# Fitting a minibinder to protein takeout

The target is protein takeout, from Neoptera: MIGNYSIQGRIMMLPIAGKGICSGNYSDIDAVAVMQGEKIQKNGMTYFNVKDFLVDFSIGHATIHLTNLFDGDQQLGDSMNEFLNDNWKSLAEEIKPVLEKTIGDMFKKFSNKIYHKYPLNELLPP

The starting binder has 91 residues: GKYVSFTEYFPFKDKDGKKYVRRIRITIFVFEESPDRITIIIIISITDGPLTEETEKLPNTTTITSSSDGKKSRHKKYYRNLSELIYELLN

Structure prediction before any mutation:
């Protein structure tokens, strides 16, 4: 996994600041998602509209690397990255609610894009 | 109730070039709580292991326990696309 990041604040009671590239790996993930919705009528056909997409996940192991921490201070940046990886469980628990919300909203939009395009009986098991 | 289960295998490499396979299994239960409301429970299990000769032979699988007719291809496409999205998100 790789992406852009921008952070300024605190994580696990430590100050953190940086803007750059976030990379990392995740393994052994279990998740339960609950998708709740309602039937809607459109042109005489029944479609599904997702109202809520609620996610609860756990991660067995994770690694992370953030570039350009602390305005490119290599010693502080390397120390912060080492700390985050040494404490990845605590990091994951701290960011879990935000990630679950973000993933839920993304999958809700993805699901509705498809469910609004095809009638309900073509997309769900009976 | 009834459920649908999909399993997909994705090879990948770590930063050192070591080879792995990622198994993504998605199990879906559909419940009609009322004539107008549907709840769908999605159970996702993502497990990584080393890529071996045995794991290279593992087939992708789809299990459907319903009496569905010829419309299952679209619901299979939706859930396959979901598994690919999860894979892209994690890699």
């Amino acid at each position: 996994m790789i992406g852009n990041y921008s952070i300024q604040g605190r994580i696990m009671m430590l100050p953190i600041a940086g803007k750059g590239i976030c990379s990392g790996n995740y393994s052994d993930i279990d998740a339960v998602a609950v998708m709740q919705g309602e039937k809607i009528q459109k042109n005489g056909m029944t479609y599904f509209n997702v109202k809520d997409f609620l996610v609860d996940f756990s991660i067995g192991h994770a690694t992370i690397h953030l570039t350009n921490l602390f305005d490119g201070d290599q010693q502080l940046g390397d120390s912060m990255n080492e700390f985050l990886n040494d404490n990845w469980k605590s990091l994951a628990e701290e960011i879990k609610p935000v990630l679950e919300k973000t993933i839920g909203d993304m999958f809700k939009k993805f699901s509705n894009k498809i469910y609004h395009k095809y009638p309900l009986n073509e997309l769900l098991p009976p | 109730g009834k459920y649908v289960s999909f399993t997909e295998y994705f090879p990948f490499k770590d930063k050192d070039g070591k080879k792995y396979v990622r198994r993504i299994r998605i199990t879906i239960f559909v419940f009609e709580e009322s004539p107008d409301r549907i709840t769908i429970i999605i159970i996702i299990s993502i497990t990584d292991g080393p890529l071996t000769e045995e794991t290279e032979k593992l087939p992708n699988t789809t299990t459907i326990t319903s009496s569905s007719d010829g419309k299952k291809s679209r619901h299979k496409k939706y859930y396959r696309n979901l598994s690919e999205l999860i894979y892209e998100l994690l890699n």

The site has two parts. The binder's third strand pairs with a target strand through backbone hydrogen bonds running from Asp28 to Gly37, while the binder's helix lies against a largely hydrophobic target surface that includes Ile103, Met106, Phe107 and Phe110. All structures and binding effects described here are computed, and none has been measured.

Each mutant carries a few swaps in the binder and is compared with the parent sequence, the best design up to that point.

## Mutant 1

The first mutant has alanine in place of Lys15, methionine in place of Leu85 and phenylalanine in place of Leu89. Lys15, in a loop, makes no lasting contact. On the helix, Leu85 rests on target Phe107 and Phe110, and Leu89 on target Ile103 and Met106.

The prediction is better than for the starting design, and this becomes the parent sequence. Met85 keeps both partners, while Phe89 adds target Phe107. The larger ring may fill this hydrophobic patch more fully, although its effect is not isolated.

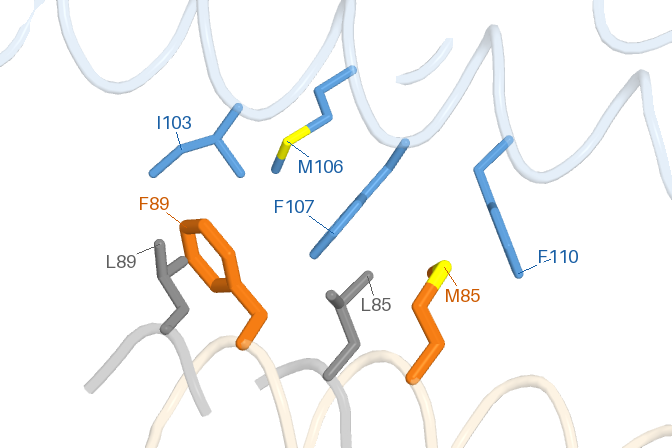
Phe89 and Met85 beside target Ile103, Met106, Phe107 and Phe110, with old side chains gray, new ones orange and target residues blue. Each close-up shows one of several predicted models, with close polar atoms joined by dashes; some don't hold up in repeat predictions, and the text doesn't count them.

## Mutant 2

Asparagine stands in place of Ser45, a third-strand residue hydrogen-bonded to target Asp30, and leucine returns in place of Met85.

Following these swaps, the binder is expected to hold about as tightly, and the parent sequence stays. Asn45 keeps the hydrogen bond and Leu85 touches the same two target phenylalanines, suggesting that either flexible hydrophobic residue serves at 85.

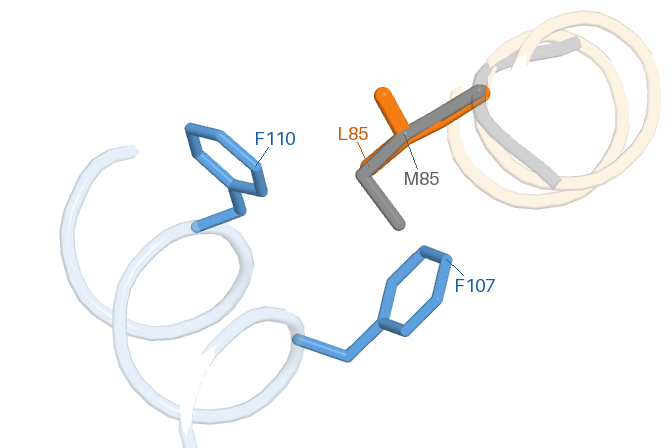
Leucine in place of Met85, beside target Phe107 and Phe110.

## Mutant 3

This mutant has aspartate in place of Glu32, alanine in place of Ser45 and threonine in place of Ile86. In the starting complex these form, respectively, a salt bridge to target Lys39, a hydrogen bond to target Asp30 and packing against target Phe107.

The predicted result is a large setback, with no reliable placement of the binder. Shortening the acid, removing the hydroxyl and making a packing residue polar could each contribute.

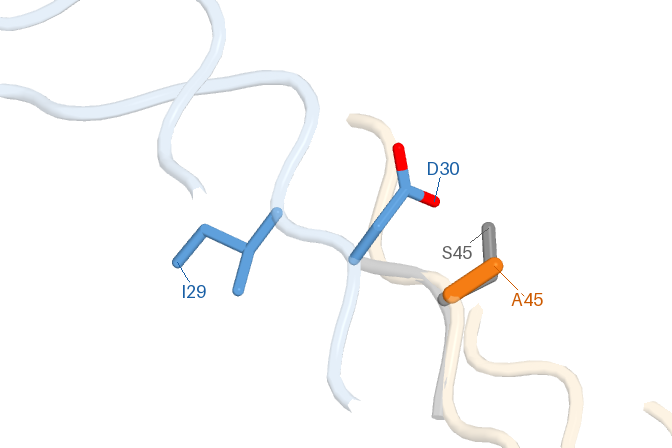
Alanine in place of Ser45, near target Ile29 and Asp30.

## Mutant 4

Here threonine is in place of Ser34, on the second strand, and tyrosine in place of Lys72, in a loop. Neither old residue has a persistent target contact.

Predicted affinity improves, and both swaps are carried forward. Thr34 only grazes target Lys39 and Tyr72 finds no regular partner, but binder Glu33 gains a salt bridge to that lysine. Any benefit may be indirect, perhaps from threonine's preference for strands.

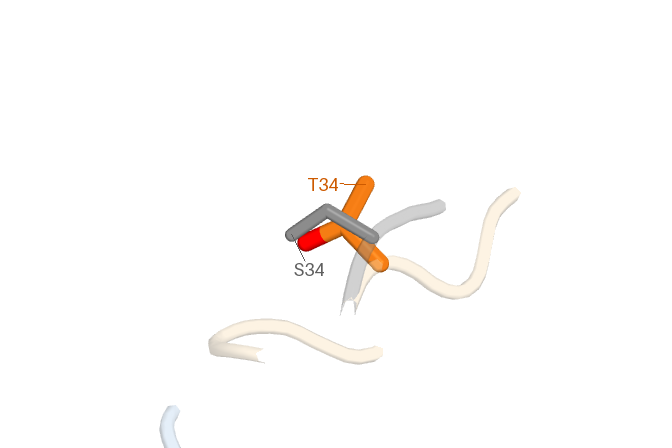
Threonine in place of Ser34, with no target residue close enough to draw.

## Mutant 5

The swaps are asparagine in place of Asp36, tyrosine in place of Ile42 and methionine in place of His75. Asp36 bonds backbone to backbone with target Lys39. Ile42 pairs with target Ala33 and packs against it and Phe53, while His75 touches target Leu124.

Modelled binding goes down, so the parent sequence stands. The backbone bonds survive, Tyr42 adds target Met35, and Met75 adds target Leu123 and Pro125. However, binder Tyr78 loses target Tyr115, possibly because the bulkier Tyr42 disturbs nearby packing.

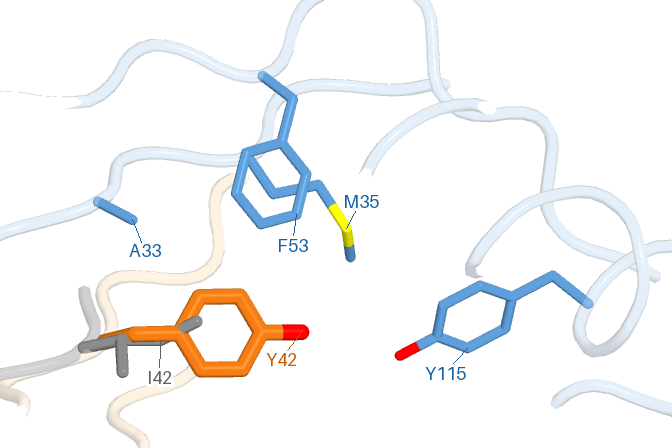
Tyrosine in place of Ile42, among target Ala33, Met35, Phe53 and Tyr115.

## Mutant 6

On the helix, tryptophan stands in place of Met85 and serine in place of Phe89. Together the old residues cover target Ile103, Met106, Phe107 and Phe110.

This mutant is predicted to be far worse than the parent sequence, and its position on the target is uncertain. Serine probably leaves hydrophobic surface uncovered, while tryptophan may be too bulky.

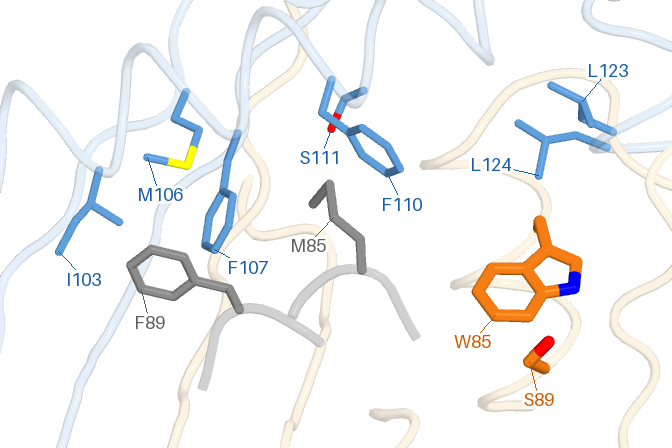
Ser89 and Trp85, laid onto the parent's pose, near target Ile103, Met106, Phe107 and Phe110.

## Mutant 7

Threonine is in place of Ile38 and leucine in place of His75. Ile38 pairs with target Gly37 and packs against target Lys39 and Phe48; His75 contacts target Leu124.

With these swaps, the binder is expected to hold far less tightly, and no dependable complex emerges. Threonine retains isoleucine's branching but is smaller and polar, probably a poor match for target Phe48. The leucine may also contribute.

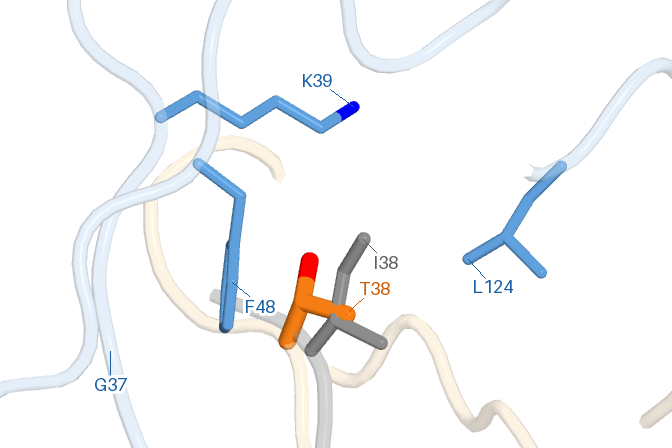
Threonine in place of Ile38, near target Gly37, Lys39, Phe48 and Leu124.

## Mutant 8

The third strand receives threonine in place of Arg37, tryptophan in place of Ile41 and tyrosine in place of Ile44. Arg37 and Ile41 only brush the target strand, whereas Ile44 both pairs with and packs on target Ala31.

In sum, the swaps are a large predicted setback. Thr37 remains peripheral, Trp41 packs on target Val32 and Val34, and Tyr44 keeps the old contacts. Binder Arg22 loses its hydrogen bond to the backbone of target Tyr26. The large rings may strain the fit.

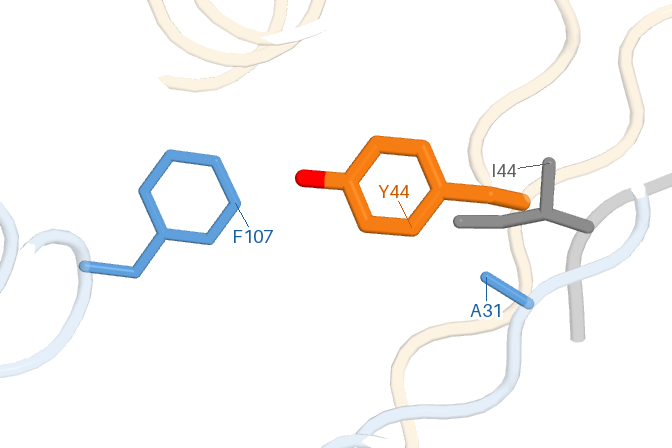
Tyrosine in place of Ile44, near target Ala31 and Phe107.

## Mutant 9

This mutant has glutamine in place of Glu33, which forms the salt bridge to target Lys39, and tyrosine in place of Leu82, a helix residue touching target Met35.

Computed affinity worsens sharply, and the binder cannot be placed with certainty. Glutamine lacks the charge needed for a salt bridge, and tyrosine may crowd the space between the binder's helix and the target.

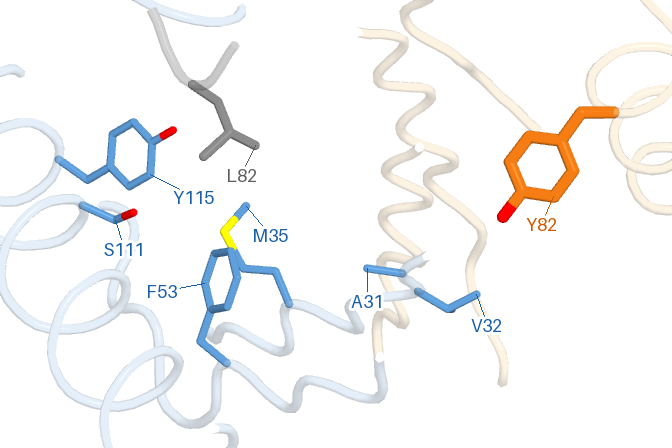
Tyr82, laid onto the parent's pose, near target Met35, Phe53, Ser111 and Tyr115.

## Mutant 10

The swaps are asparagine in place of Lys18, serine in place of Arg37 and valine in place of Asp48. Lys18 has no regular partner, Arg37 skims target Gly37 and Glu38, and Asp48 skims target Tyr26, Ser27 and Asp28.

Predicted binding stays roughly put, and the parent sequence is retained. Val48 packs on target Ser27, while the other two remain marginal. These positions appear to bear little load.

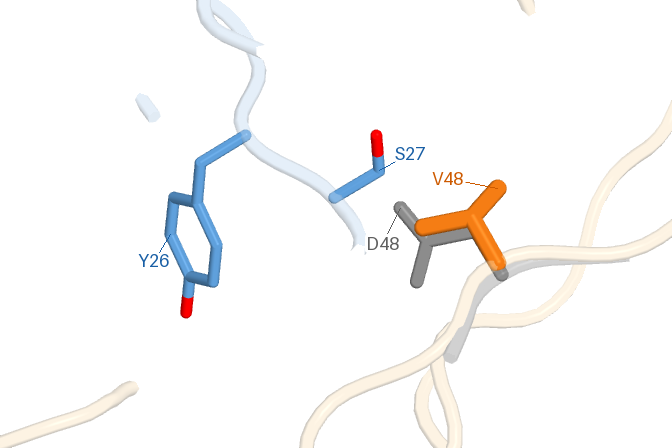
Valine in place of Asp48, beside target Tyr26 and Ser27.

## Mutant 11

Serine stands in place of Ile44, which rests on target Ala31, and phenylalanine in place of Ile86, which rests on target Phe107.

The prediction is far worse than for the parent sequence. Ser44 preserves the strand pairing but trades packing for a hydrogen bond to the backbone of target Ala31, probably a poor exchange in hydrophobic surroundings. Phe86 still meets target Phe107, though perhaps less comfortably.

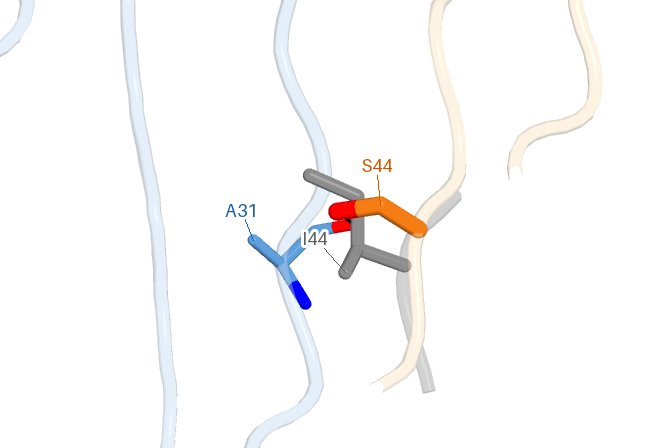
Serine in place of Ile44, beside target Ala31.

## Mutant 12

Tyrosine in place of Ile44 now accompanies tryptophan in place of Met85. The old residues touch target Ala31 and the target's Phe107 and Phe110, respectively.

Following these swaps, binding is expected to be much weaker. Tyr44 keeps its contacts, but Trp85 exchanges target Phe110 for Met106, and binder Ile42 and Tyr78 lose packing on target Ala33 and Tyr115. Both swaps have now appeared in two poor mutants, suggesting limited room, although neither is tested alone.

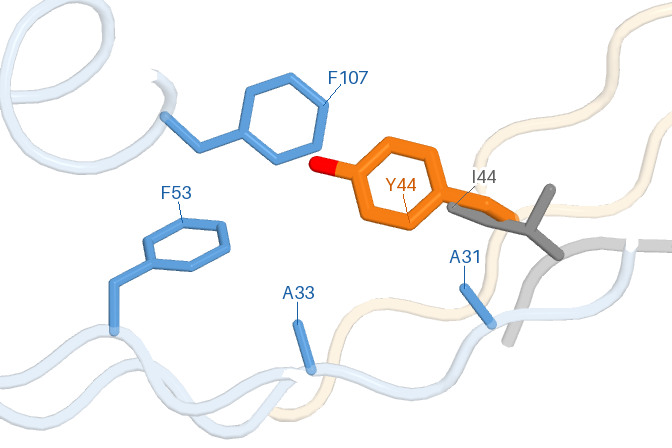
Tyrosine in place of Ile44, among target Ala31, Ala33, Phe53 and Phe107.

## Mutant 13

This mutant has leucine in place of Asp36, histidine in place of Ile43 and histidine in place of Phe89. Asp36 bonds to the backbone of target Lys39, Ile43 grazes target Ala31, and Phe89 covers target Ile103, Met106 and Phe107.

Together they make a large predicted setback. Leu36 keeps the backbone bond and His43 bonds to target Asp30, but His89 leaves the hydrophobic patch and merely brushes target Met1. Binder Glu33 also loses its salt bridge. As with serine, polarity at 89 is a plausible cause.

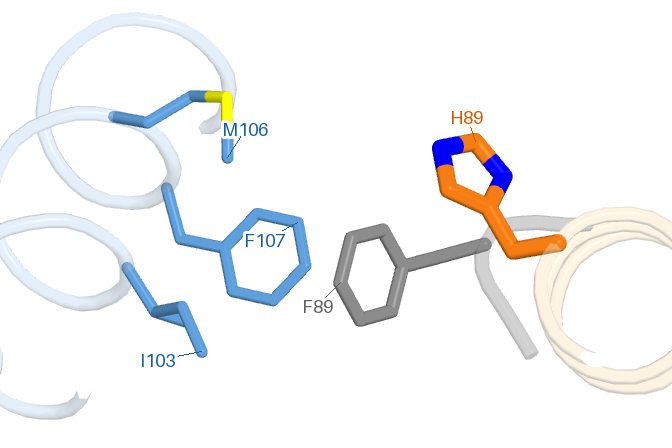
Histidine in place of Phe89, near target Ile103, Met106 and Phe107.

## Mutant 14

Asparagine is in place of Arg22, whose side chain reaches from the second strand to the backbone of target Tyr26, and leucine is in place of His75, the partner of target Leu124.

Predicted affinity worsens. Asn22, probably too short, makes no lasting contact, Leu75 shifts to target Tyr115, and binder Glu33 loses its salt bridge. The decline is milder than in mutant 7, which shares Leu75, casting further suspicion on Thr38 there.

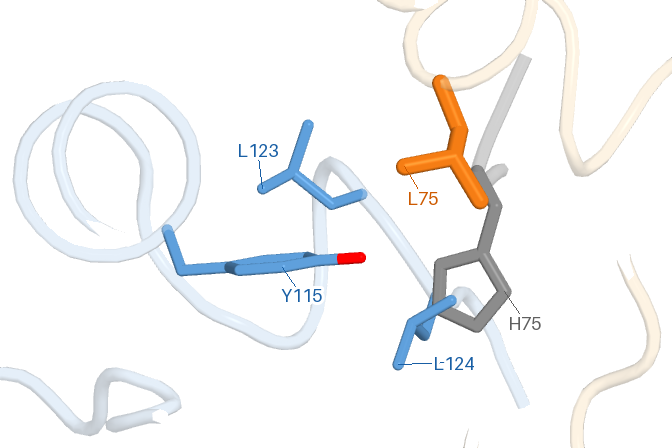
Leucine in place of His75, with the parent laid onto the new pose, near target Tyr115, Leu123 and Leu124.

## Mutant 15

The third strand takes phenylalanine in place of Ile46 and leucine in place of Asp48. Ile46 pairs with target Asp28 and Ile29 and packs on the latter; Asp48 only skims the target.

Modelled binding drops steeply, leaving no trustworthy arrangement of the two chains. Since position 48 tolerates valine, the likelier cause is a ring at 46 disrupting the strand pairing.

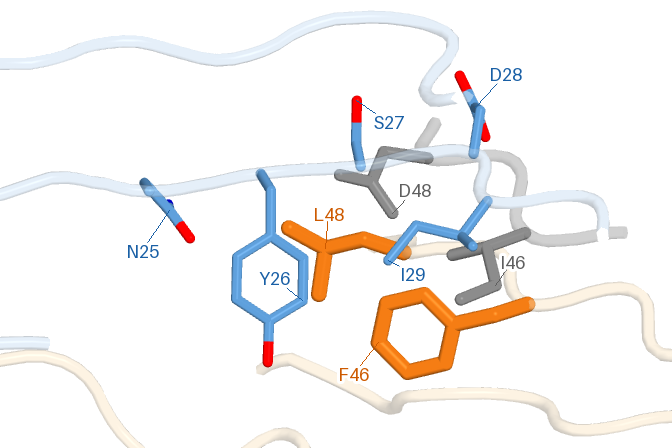
Phe46 and Leu48 near the target stretch from Asn25 to Ile29.

## Mutant 16

Serine stands in place of Arg37, which lightly touches target Gly37 and Glu38, and threonine in place of Ser45, which bonds to target Asp30.

The prediction is about equivalent, so the parent sequence is unchanged. Ser37 stays peripheral, and Thr45 only grazes target Ile29 and Asp30, implying that the hydrogen bond from 45 is dispensable.

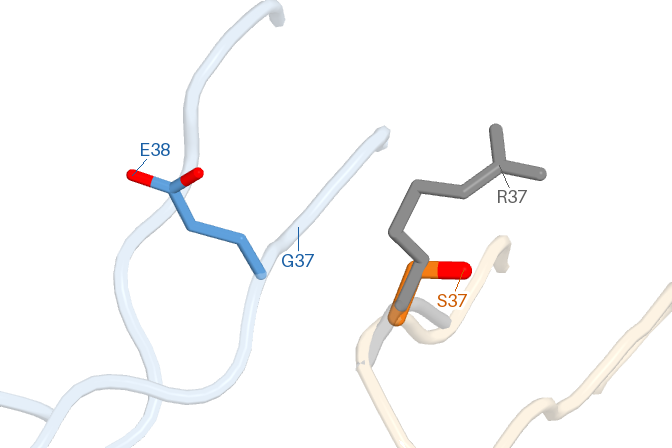
Serine in place of Arg37, beside target Gly37 and Glu38.

## Mutant 17

Serine in place of Arg37 is joined by aspartate in place of Lys71, in a loop, and glutamate in place of Lys77, on the helix. Neither lysine has a persistent contact, and Arg37 touches the target only lightly.

With these swaps the binder is expected to hold more tightly, and it becomes the parent sequence. Glu77 forms a salt bridge with target Lys117, and both packs against and hydrogen-bonds to target Tyr118. Asp71 finds no partner and Ser37 has appeared in two neutral mutants, so the charge reversal at 77 is the likeliest contributor.

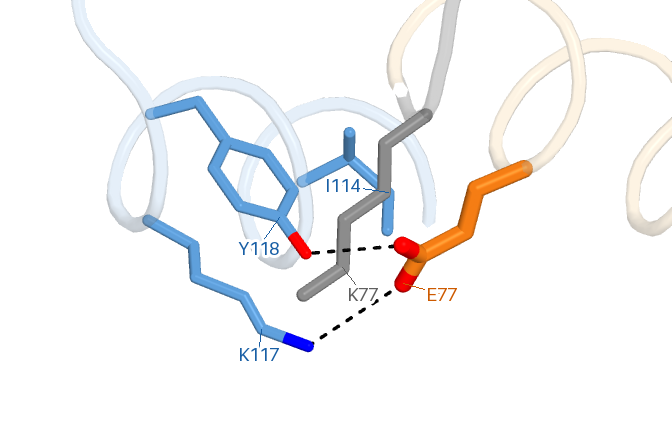
Glutamate in place of Lys77, with the earlier binder laid onto the new pose, near target Ile114, Lys117 and Tyr118.

## Mutant 18

Arginine is in place of Thr47, a third-strand residue without a regular partner, and glycine in place of Asn81, a helix residue packed on target Phe110.

The predicted result is an improvement, and both swaps are kept. Arg47 packs on target Asp28, bonds to the backbone of Ile29 and forms a salt bridge with Asp30, which loses its bond to binder Ser45. Gly81 hardly touches the target, while binder Leu90 gains target Tyr26. A positive charge beside two aspartates plausibly helps, though glycine may share the credit.

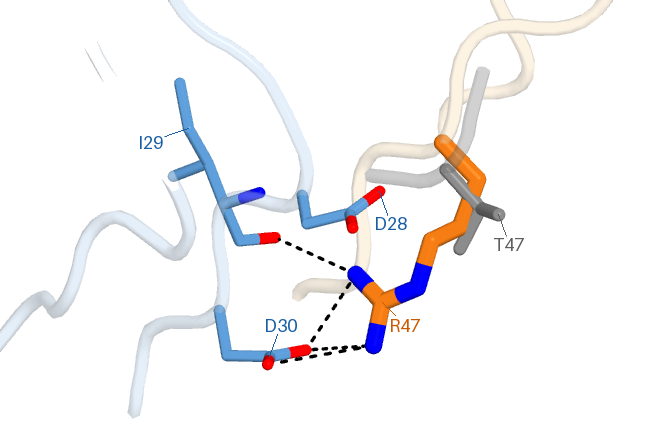
Arginine in place of Thr47, beside target Asp28, Ile29 and Asp30.

## What the target wants

Mutant 18 is the best design overall and is predicted to bind far better than the start. It combines the swaps of mutants 1, 4, 17 and 18: GKYVSFTEYFPFKDADGKKYVRRIRITIFVFEETPDSITIIIIISIRDGPLTEETEKLPNTTTITSSSDGDYSRHKEYYRGLSEMIYEFLN

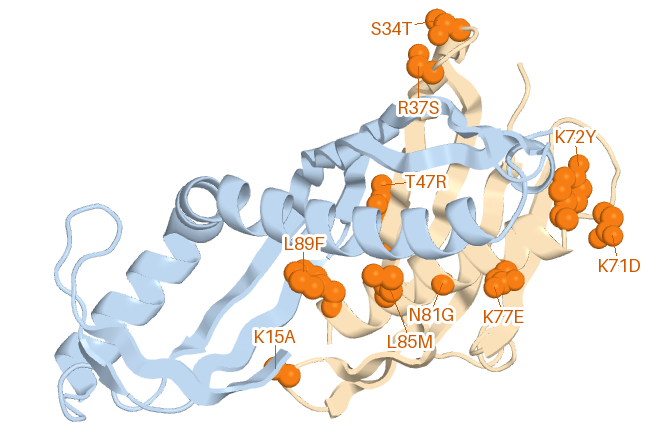
The final complex, with the target pale blue, the binder pale orange and side chains that differ from the start as orange spheres.

The predictions favor an unbroken strand pairing, with binder isoleucines at 38, 40, 42, 44 and 46 packing on target residues such as Phe48, Met35, Phe53, Ala31 and Ile29. On the binder's helix they favor Tyr78, Leu82, methionine or leucine at 85, Ile86 and Phe89, which cover the target's hydrophobic face from Ile103 to Tyr115.

Around this core they favor complementary charges: binder Glu33 for target Lys39, Arg47 for target Asp30, Arg74 for target Glu122 and Glu77 for target Lys117. Binder positions 18, 37, 45 and 48 allow some variation, while His75 seems best retained.

Although every swap is tested in company, the predictions argue against polar side chains at binder positions 38, 44, 86 and 89, and against aromatic rings at 42, 44, 46, 82, 85 and 86. Added bulk in this core can create new contacts and still weaken predicted binding.